# Shaping a minibinder against 4-carboxymuconolactone decarboxylase

The binder covers a patch of 4-carboxymuconolactone decarboxylase where several helices end in loops, mixing exposed backbone with hydrophobic and charged side chains.

Target sequence: MSEQDRDNGRAMRTRVMGEAFVERAMDKLDGFSRPVQDWINEHAWGSTWQREGIDLKTRSLVTCAMLAALGRSHELKGHVRGALNNGASLVELREVLLHSAVYAGAPAMLEAVRAAREVLAELGLELPDDQ

Starting binder, 89 residues: SRRAERAARNEEIREAVQAVAQGRLRRRLRGPLGLDLGDLDPDDPIAAFGRLLSQLKRPEDRQFLLVQFYYQYPKIPPEVYQRELRRRR

A model of the two together, with the target as the first chain:
Amino acid sequence: MSEQDRDNGRAMRTRVMGEAFVERAMDKLDGFSRPVQDWINEHAWGSTWQREGIDLKTRSLVTCAMLAALGRSHELKGHVRGALNNGASLVELREVLLHSAVYAGAPAMLEAVRAAREVLAELGLELPDDQ
Amino acid sequence: SRRAERAARNEEIREAVQAVAQGRLRRRLRGPLGLDLGDLDPDDPIAAFGRLLSQLKRPEDRQFLLVQFYYQYPKIPPEVYQRELRRRR
Repeated sequence: MSEQDRDNGRAMRTRVMGEAFVERAMDKLDGFSRPVQDWINEHAWGSTWQREGIDLKTRSLVTCAMLAALGRSHELKGHVRGALNNGASLVELREVLLHSAVYAGAPAMLEAVRAAREVLAELGLELPDDQ
Repeated sequence: SRRAERAARNEEIREAVQAVAQGRLRRRLRGPLGLDLGDLDPDDPIAAFGRLLSQLKRPEDRQFLLVQFYYQYPKIPPEVYQRELRRRR
């Protein structure tokens, strides 16, 4: 991995998560956090997020499913916003989170749904019908 | 297909918001929505949001416009967008 991968990774992170998110993550870095943020930009955002085997919408939804299964609600909220930015519908998001319960269990899925609803409320989005 | 049609609308909406932010305003886009940028003011993003919002009928397209403006203008508080949504219903 290289400095170019880090720069490309920061650009992708910004495209998916938004400039404000990246600015907060990269602002006021110190000796403890800078290597962590550099690693994230270089090895996650500069690595698989650069691949085109699936589109960004699909990759965001996969990311949401994994975070739901892991119970990582804080990280999930950011990626819900990212999935919406990449064109995921609220129905697609609902179906991804609901399906995660089949393999990760209902409590993890319910926490994920709660986190997603908080994002939808923060953005003022109208909820989908139940179809 | 419906999925492809929605993707094309999303691309046009993203293009419109980028054009507002860059000040590259045109009379009308060529996508499936035909969004009209002719009277938008790049220095007044909330007015631009409202004008574009009034051109969208589908709830999912209105939602995607909001998401794109939130990303493009993150310093504008969510309450300001919500007030404009209520004004334009």

The patch includes target residues V16 to A20, R81 to E92 and E122 to D129. All structures and changes in binding described here are computed, not measured. Each variant is compared with the parent sequence, the best design so far.

## 1. F64M

What happens when methionine replaces phenylalanine in binder helix 3?

Prediction: The variant is inferior by the score. F64 rests on target G87, whereas the methionine variant cannot be placed reliably. Glycine leaves backbone exposed, which a flat ring may cover better than a flexible chain.

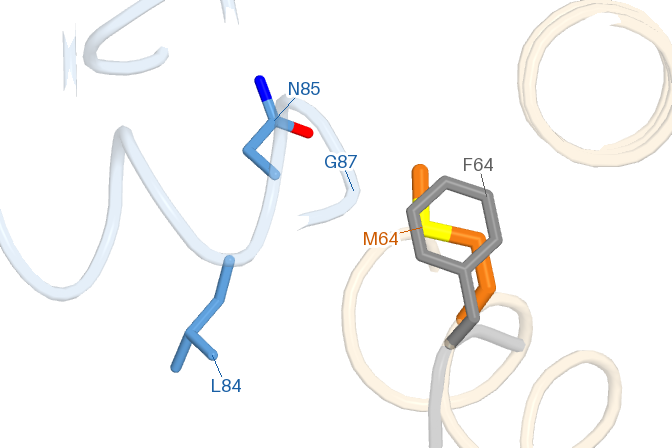
F64M near target L84, N85 and G87, with the old side chain gray, the new one orange and target residues blue. Here and below, any dashes link polar atoms that lie close in one sampled model; only those that persist from model to model count as bonds in the text.

## 2. E79D

Does shortening an acidic side chain in helix 4 matter?

Prediction: The score is essentially unchanged. Neither residue makes steady contact with the target, and the charge is preserved.

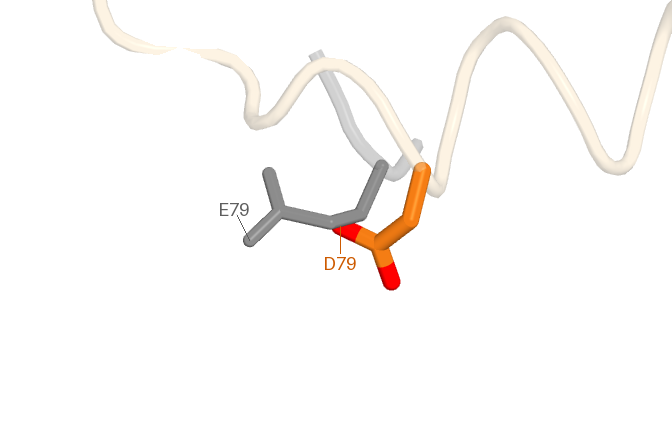
E79D, with no target residue close enough to draw.

## 3. Y71L

How does leucine fare in place of this helix 3 tyrosine?

Prediction: By the score, it is inferior. Y71 packs against target V16, M17, G18, R81 and N85, and hydrogen-bonds to the backbone of V16, M17, R81 and G82. With leucine, no dependable binding arrangement emerges; it may be too short to fill the site.

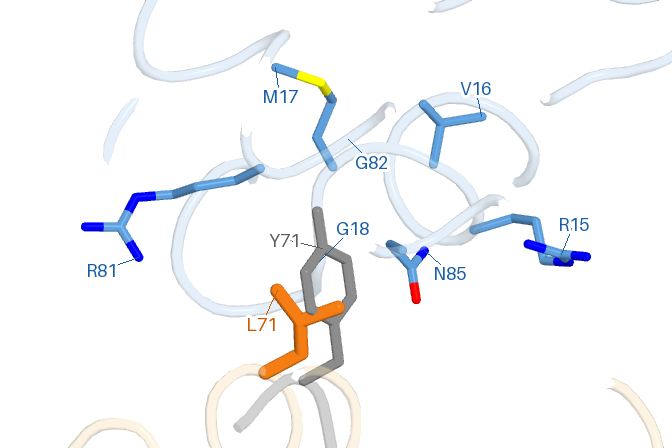
Y71L among target R15 to G18, R81, G82 and N85.

## 4. F64Q

What does glutamine do at binder position 64?

Prediction: This substitution is inferior by the score. The ring on target G87 is gone, and the binder's placement becomes uncertain. Polar glutamine and nonpolar methionine both fall short, suggesting that ring shape matters.

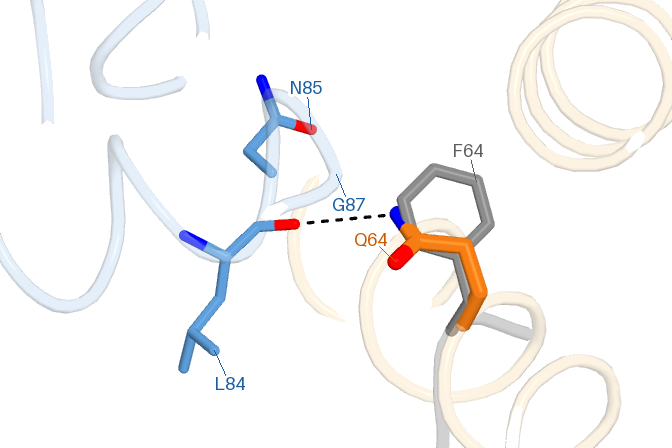
F64Q near target L84, N85 and G87.

## 5. Q82H

How does histidine compare with glutamine in helix 4?

Prediction: The two are about level. Histidine keeps the packing on target G124 and the hydrogen bond to L123's backbone. It adds another to G124's backbone, without evident benefit.

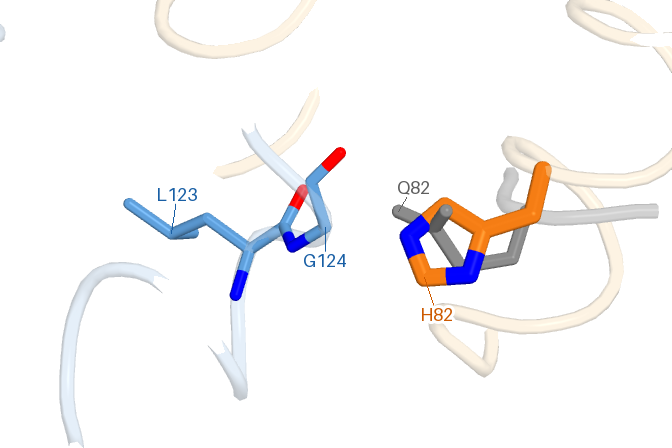
Q82H beside target L123 and G124.

## 6. L85T

What follows from a smaller, polar residue at binder position 85?

Prediction: The score hardly moves. Neither leucine nor threonine steadily touches the target from this helix 4 position. Elsewhere, binder R3 loses its salt bridge to target E92, at no apparent cost.

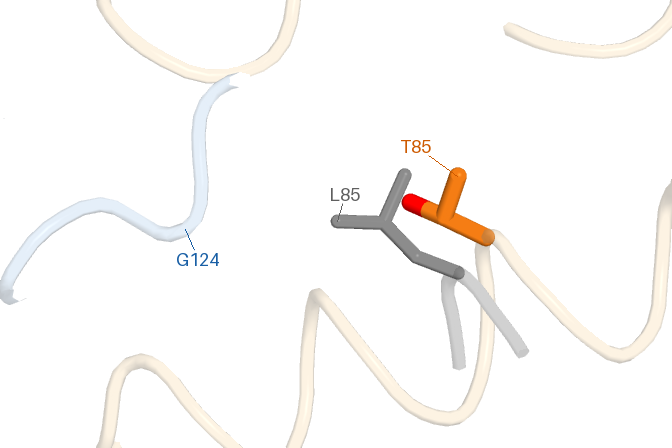
L85T near target G124.

## 7. R3F

What if an arginine in helix 1 becomes phenylalanine?

Prediction: The variant is comparable to the parent sequence. R3 pairs with target E92 but lies near the like-charged K57. Phenylalanine removes both attraction and repulsion and packs on E92, while binder N10 gains a hydrogen bond to target G87's backbone. These changes may offset each other.

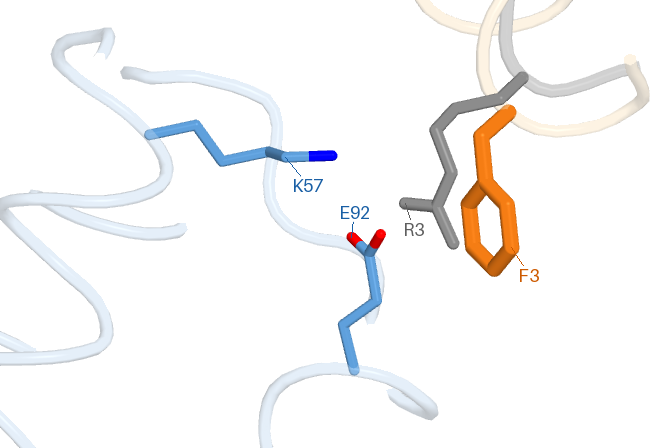
R3F beside target K57 and E92.

## 8. Q82R

How does arginine fare at binder position 82?

Prediction: There is no clear difference. Arginine only grazes target A121 and G124, giving up glutamine's hydrogen bond to L123, and binder R3's bridge to target E92 also disappears. Neither link seems essential.

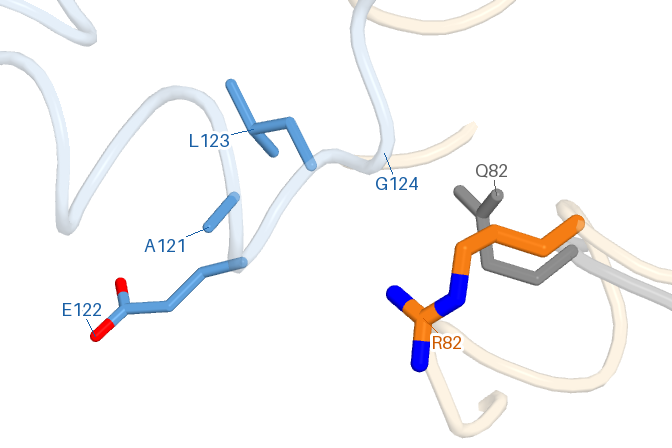
Q82R near target A121 to G124.

## 9. L66M

Does exchanging leucine for methionine in helix 3 matter?

Prediction: The score stays about the same. Leucine brushes target L123 and L125, while methionine packs on G124 and L125. Either aliphatic chain appears to suit this hydrophobic edge.

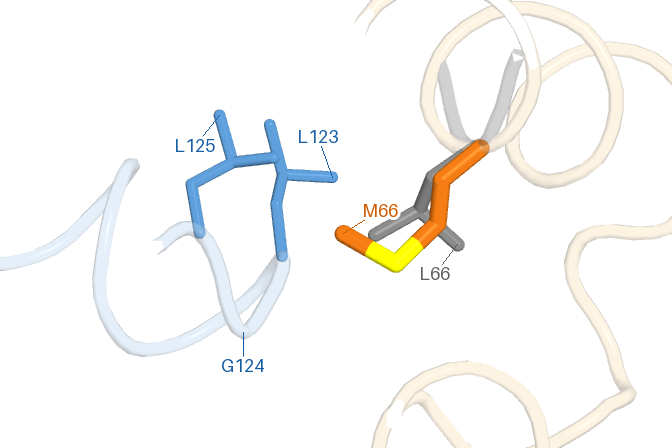
L66M beside target L123, G124 and L125.

## 10. P59R

What happens when arginine replaces proline in helix 3?

Prediction: The variant is superior by the score and becomes the parent sequence. Proline has no steady target contact, whereas arginine packs on target E126 and forms salt bridges with E126 and D129. Reaching this acidic loop may help, though removing proline could also affect the helix.

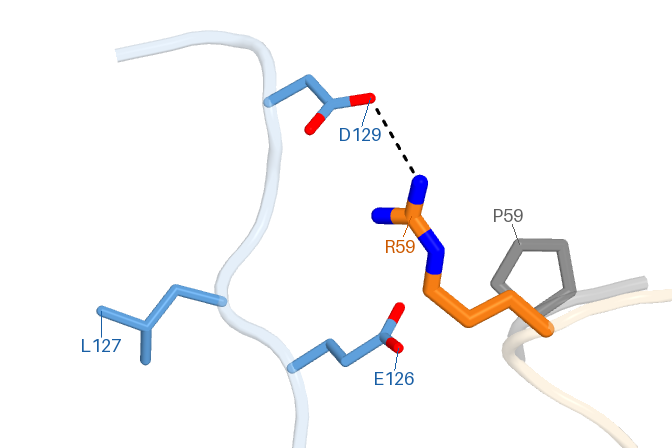
P59R near target E126, L127 and D129.

## 11. L66F

What does an aromatic ring do at binder position 66?

Prediction: It is inferior by the score. In the current parent sequence, leucine packs on target L125; with phenylalanine, the modelled complex is unreliable. Since methionine is tolerated, the rigid ring may be too bulky.

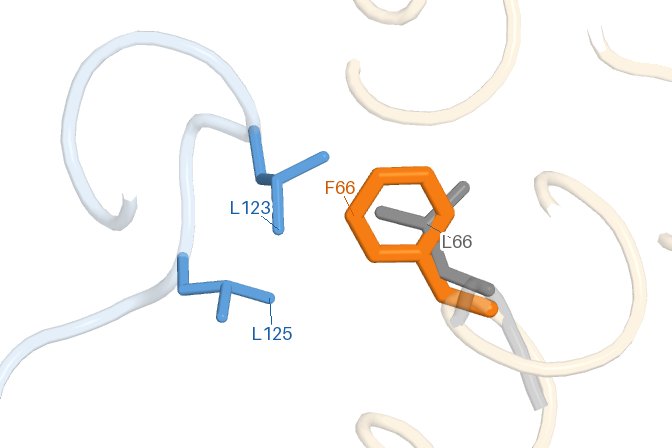
L66F beside target L123 and L125.

## 12. R14Q

How does glutamine compare with this helix 1 arginine?

Prediction: They roughly tie. R14 hydrogen-bonds to target N85's backbone but sits near the positive R15. Glutamine only skims N85, perhaps trading the bond for relief from repulsion. Binder R89 also loses its salt bridge to target E126.

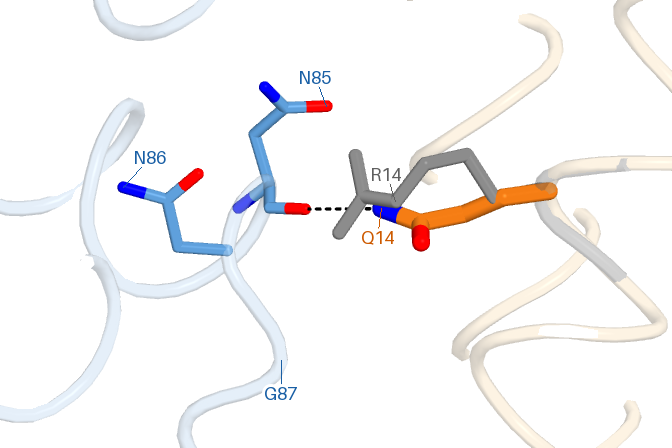
R14Q near target N85, N86 and G87.

## 13. R14Y

And tyrosine at the same position?

Prediction: The score marks it as inferior. Tyrosine makes only glancing contact with target R15, and both the N85 bond and binder R89's bridge to target E126 vanish. Glutamine loses these without penalty, so the ring may fit poorly.

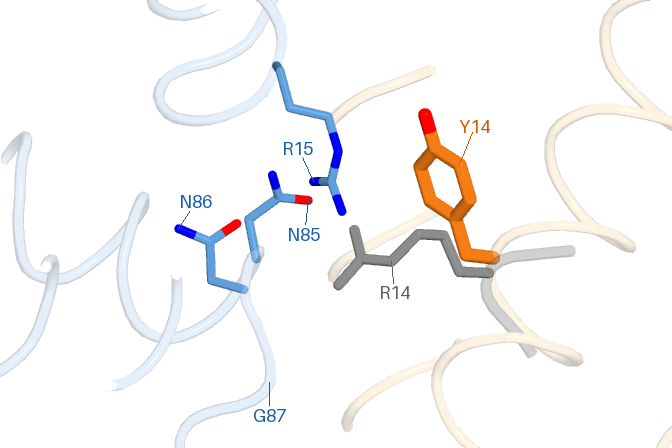
R14Y near target R15 and N85 to G87.

## 14. Y71F

What comes of removing the hydroxyl at binder position 71?

Prediction: The variant is far superior by the score and is carried forward. Phenylalanine retains packing on target M17, G18, R81 and N85, without tyrosine's backbone hydrogen bonds or V16 contact. Given the leucine result, the site seems to want a ring, and burying the hydroxyl may cost more than its bonds repay.

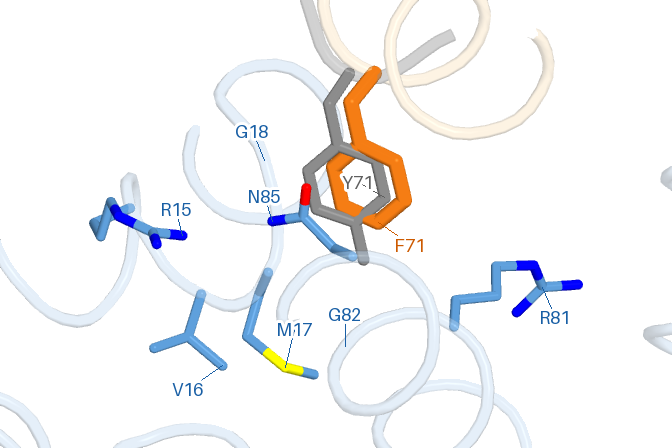
Y71F among target R15 to G18, R81, G82 and N85.

## 15. R59D

What does reversing the charge at binder position 59 do?

Prediction: The score shows little change. Arginine's packing and salt bridge with target E126 give way to like charges in proximity, while binder L66 gains packing on target L123. The contacts do not readily explain the tie, which suggests the earlier gain may owe more to losing proline than to charge. R59 stays.

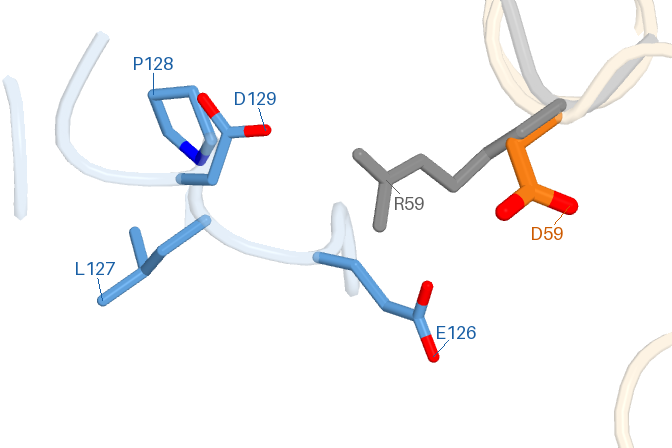
R59D near target E126 to D129.

## 16. L85Y

How does tyrosine fare at binder position 85?

Prediction: Superior by the score, this variant becomes the parent sequence. Tyrosine packs on target E126, and binder Q63 gains packing there too. The longer side chain probably spans a gap that leucine and threonine leave open.

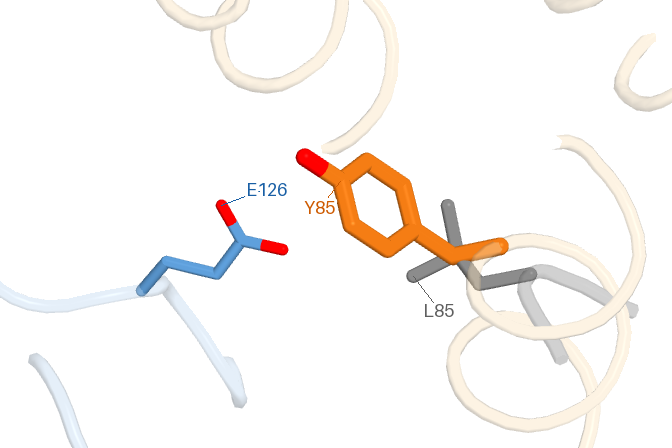
L85Y beside target E126.

## 17. Q63N

What if this helix 3 amide is shortened by one carbon?

Prediction: The substitution is superior by the score and is kept. Both amides pack on target L125 and E126 and hydrogen-bond to E126's backbone. The new contacts lie nearby: binder R59 meets target P128, binder R62 forms a salt bridge with target E126, and binder V67 packs on target N85. The shorter chain may let the helix settle closer.

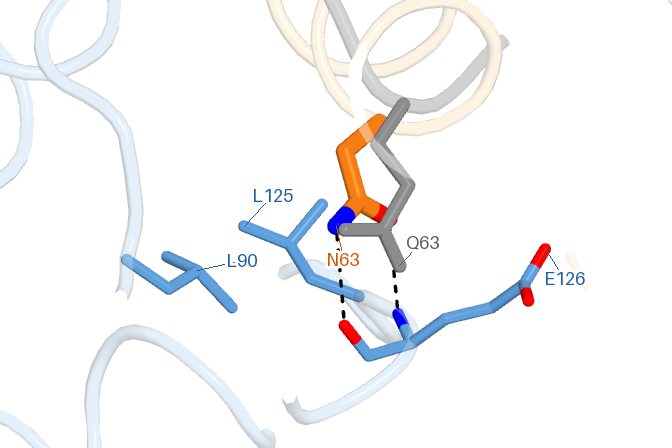
Q63N near target L90, L125 and E126.

## 18. F64Y

What does adding a hydroxyl at binder position 64 do?

Prediction: The variant is on a par with the parent sequence, so F64 remains. Tyrosine still covers target G87 and adds packing and a backbone hydrogen bond with target N85, while binder N10 bonds to G87's backbone. The ring appears to be what counts.

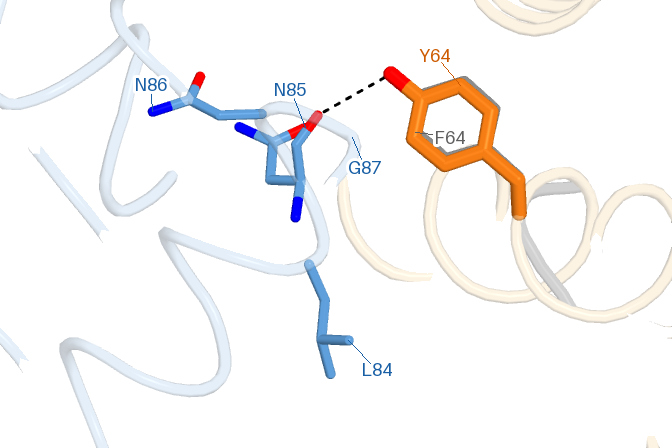
F64Y near target L84 to G87.

## What this target wants from a binder

The best design carries P59R/Q63N/Y71F/L85Y. It is far superior to the start by the score, with a confidently predicted interface.

Final sequence: SRRAERAARNEEIREAVQAVAQGRLRRRLRGPLGLDLGDLDPDDPIAAFGRLLSQLKRREDRNFLLVQFYFQYPKIPPEVYQREYRRRR

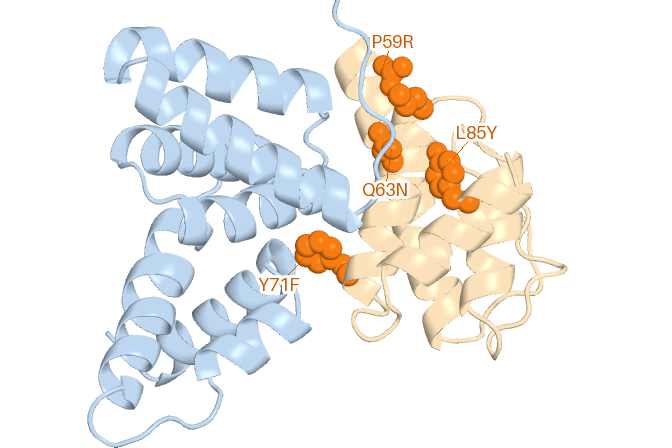
The final complex, with the target pale blue, the binder pale orange and side chains that differ from the start as orange spheres.

The predictions favor an interface carried by binder helix 3. Position 71 does best with phenylalanine against target M17, G18, R81 and N85. Position 64 needs an aromatic ring over target G87, and position 66 suits leucine or methionine beside target L125.

Around target E126, they favor a short amide at binder position 63 and tyrosine at 85. Arginine outperforms proline at 59, although positive charge seems dispensable. Binder positions 3, 79 and 82 tolerate the substitutions tried.

The predictions argue against leucine at 71, methionine or glutamine at 64, phenylalanine at 66 and tyrosine at 14. Extra hydrogen bonds alone bring no dependable gain in predicted binding; the fit of the side chain appears to matter more.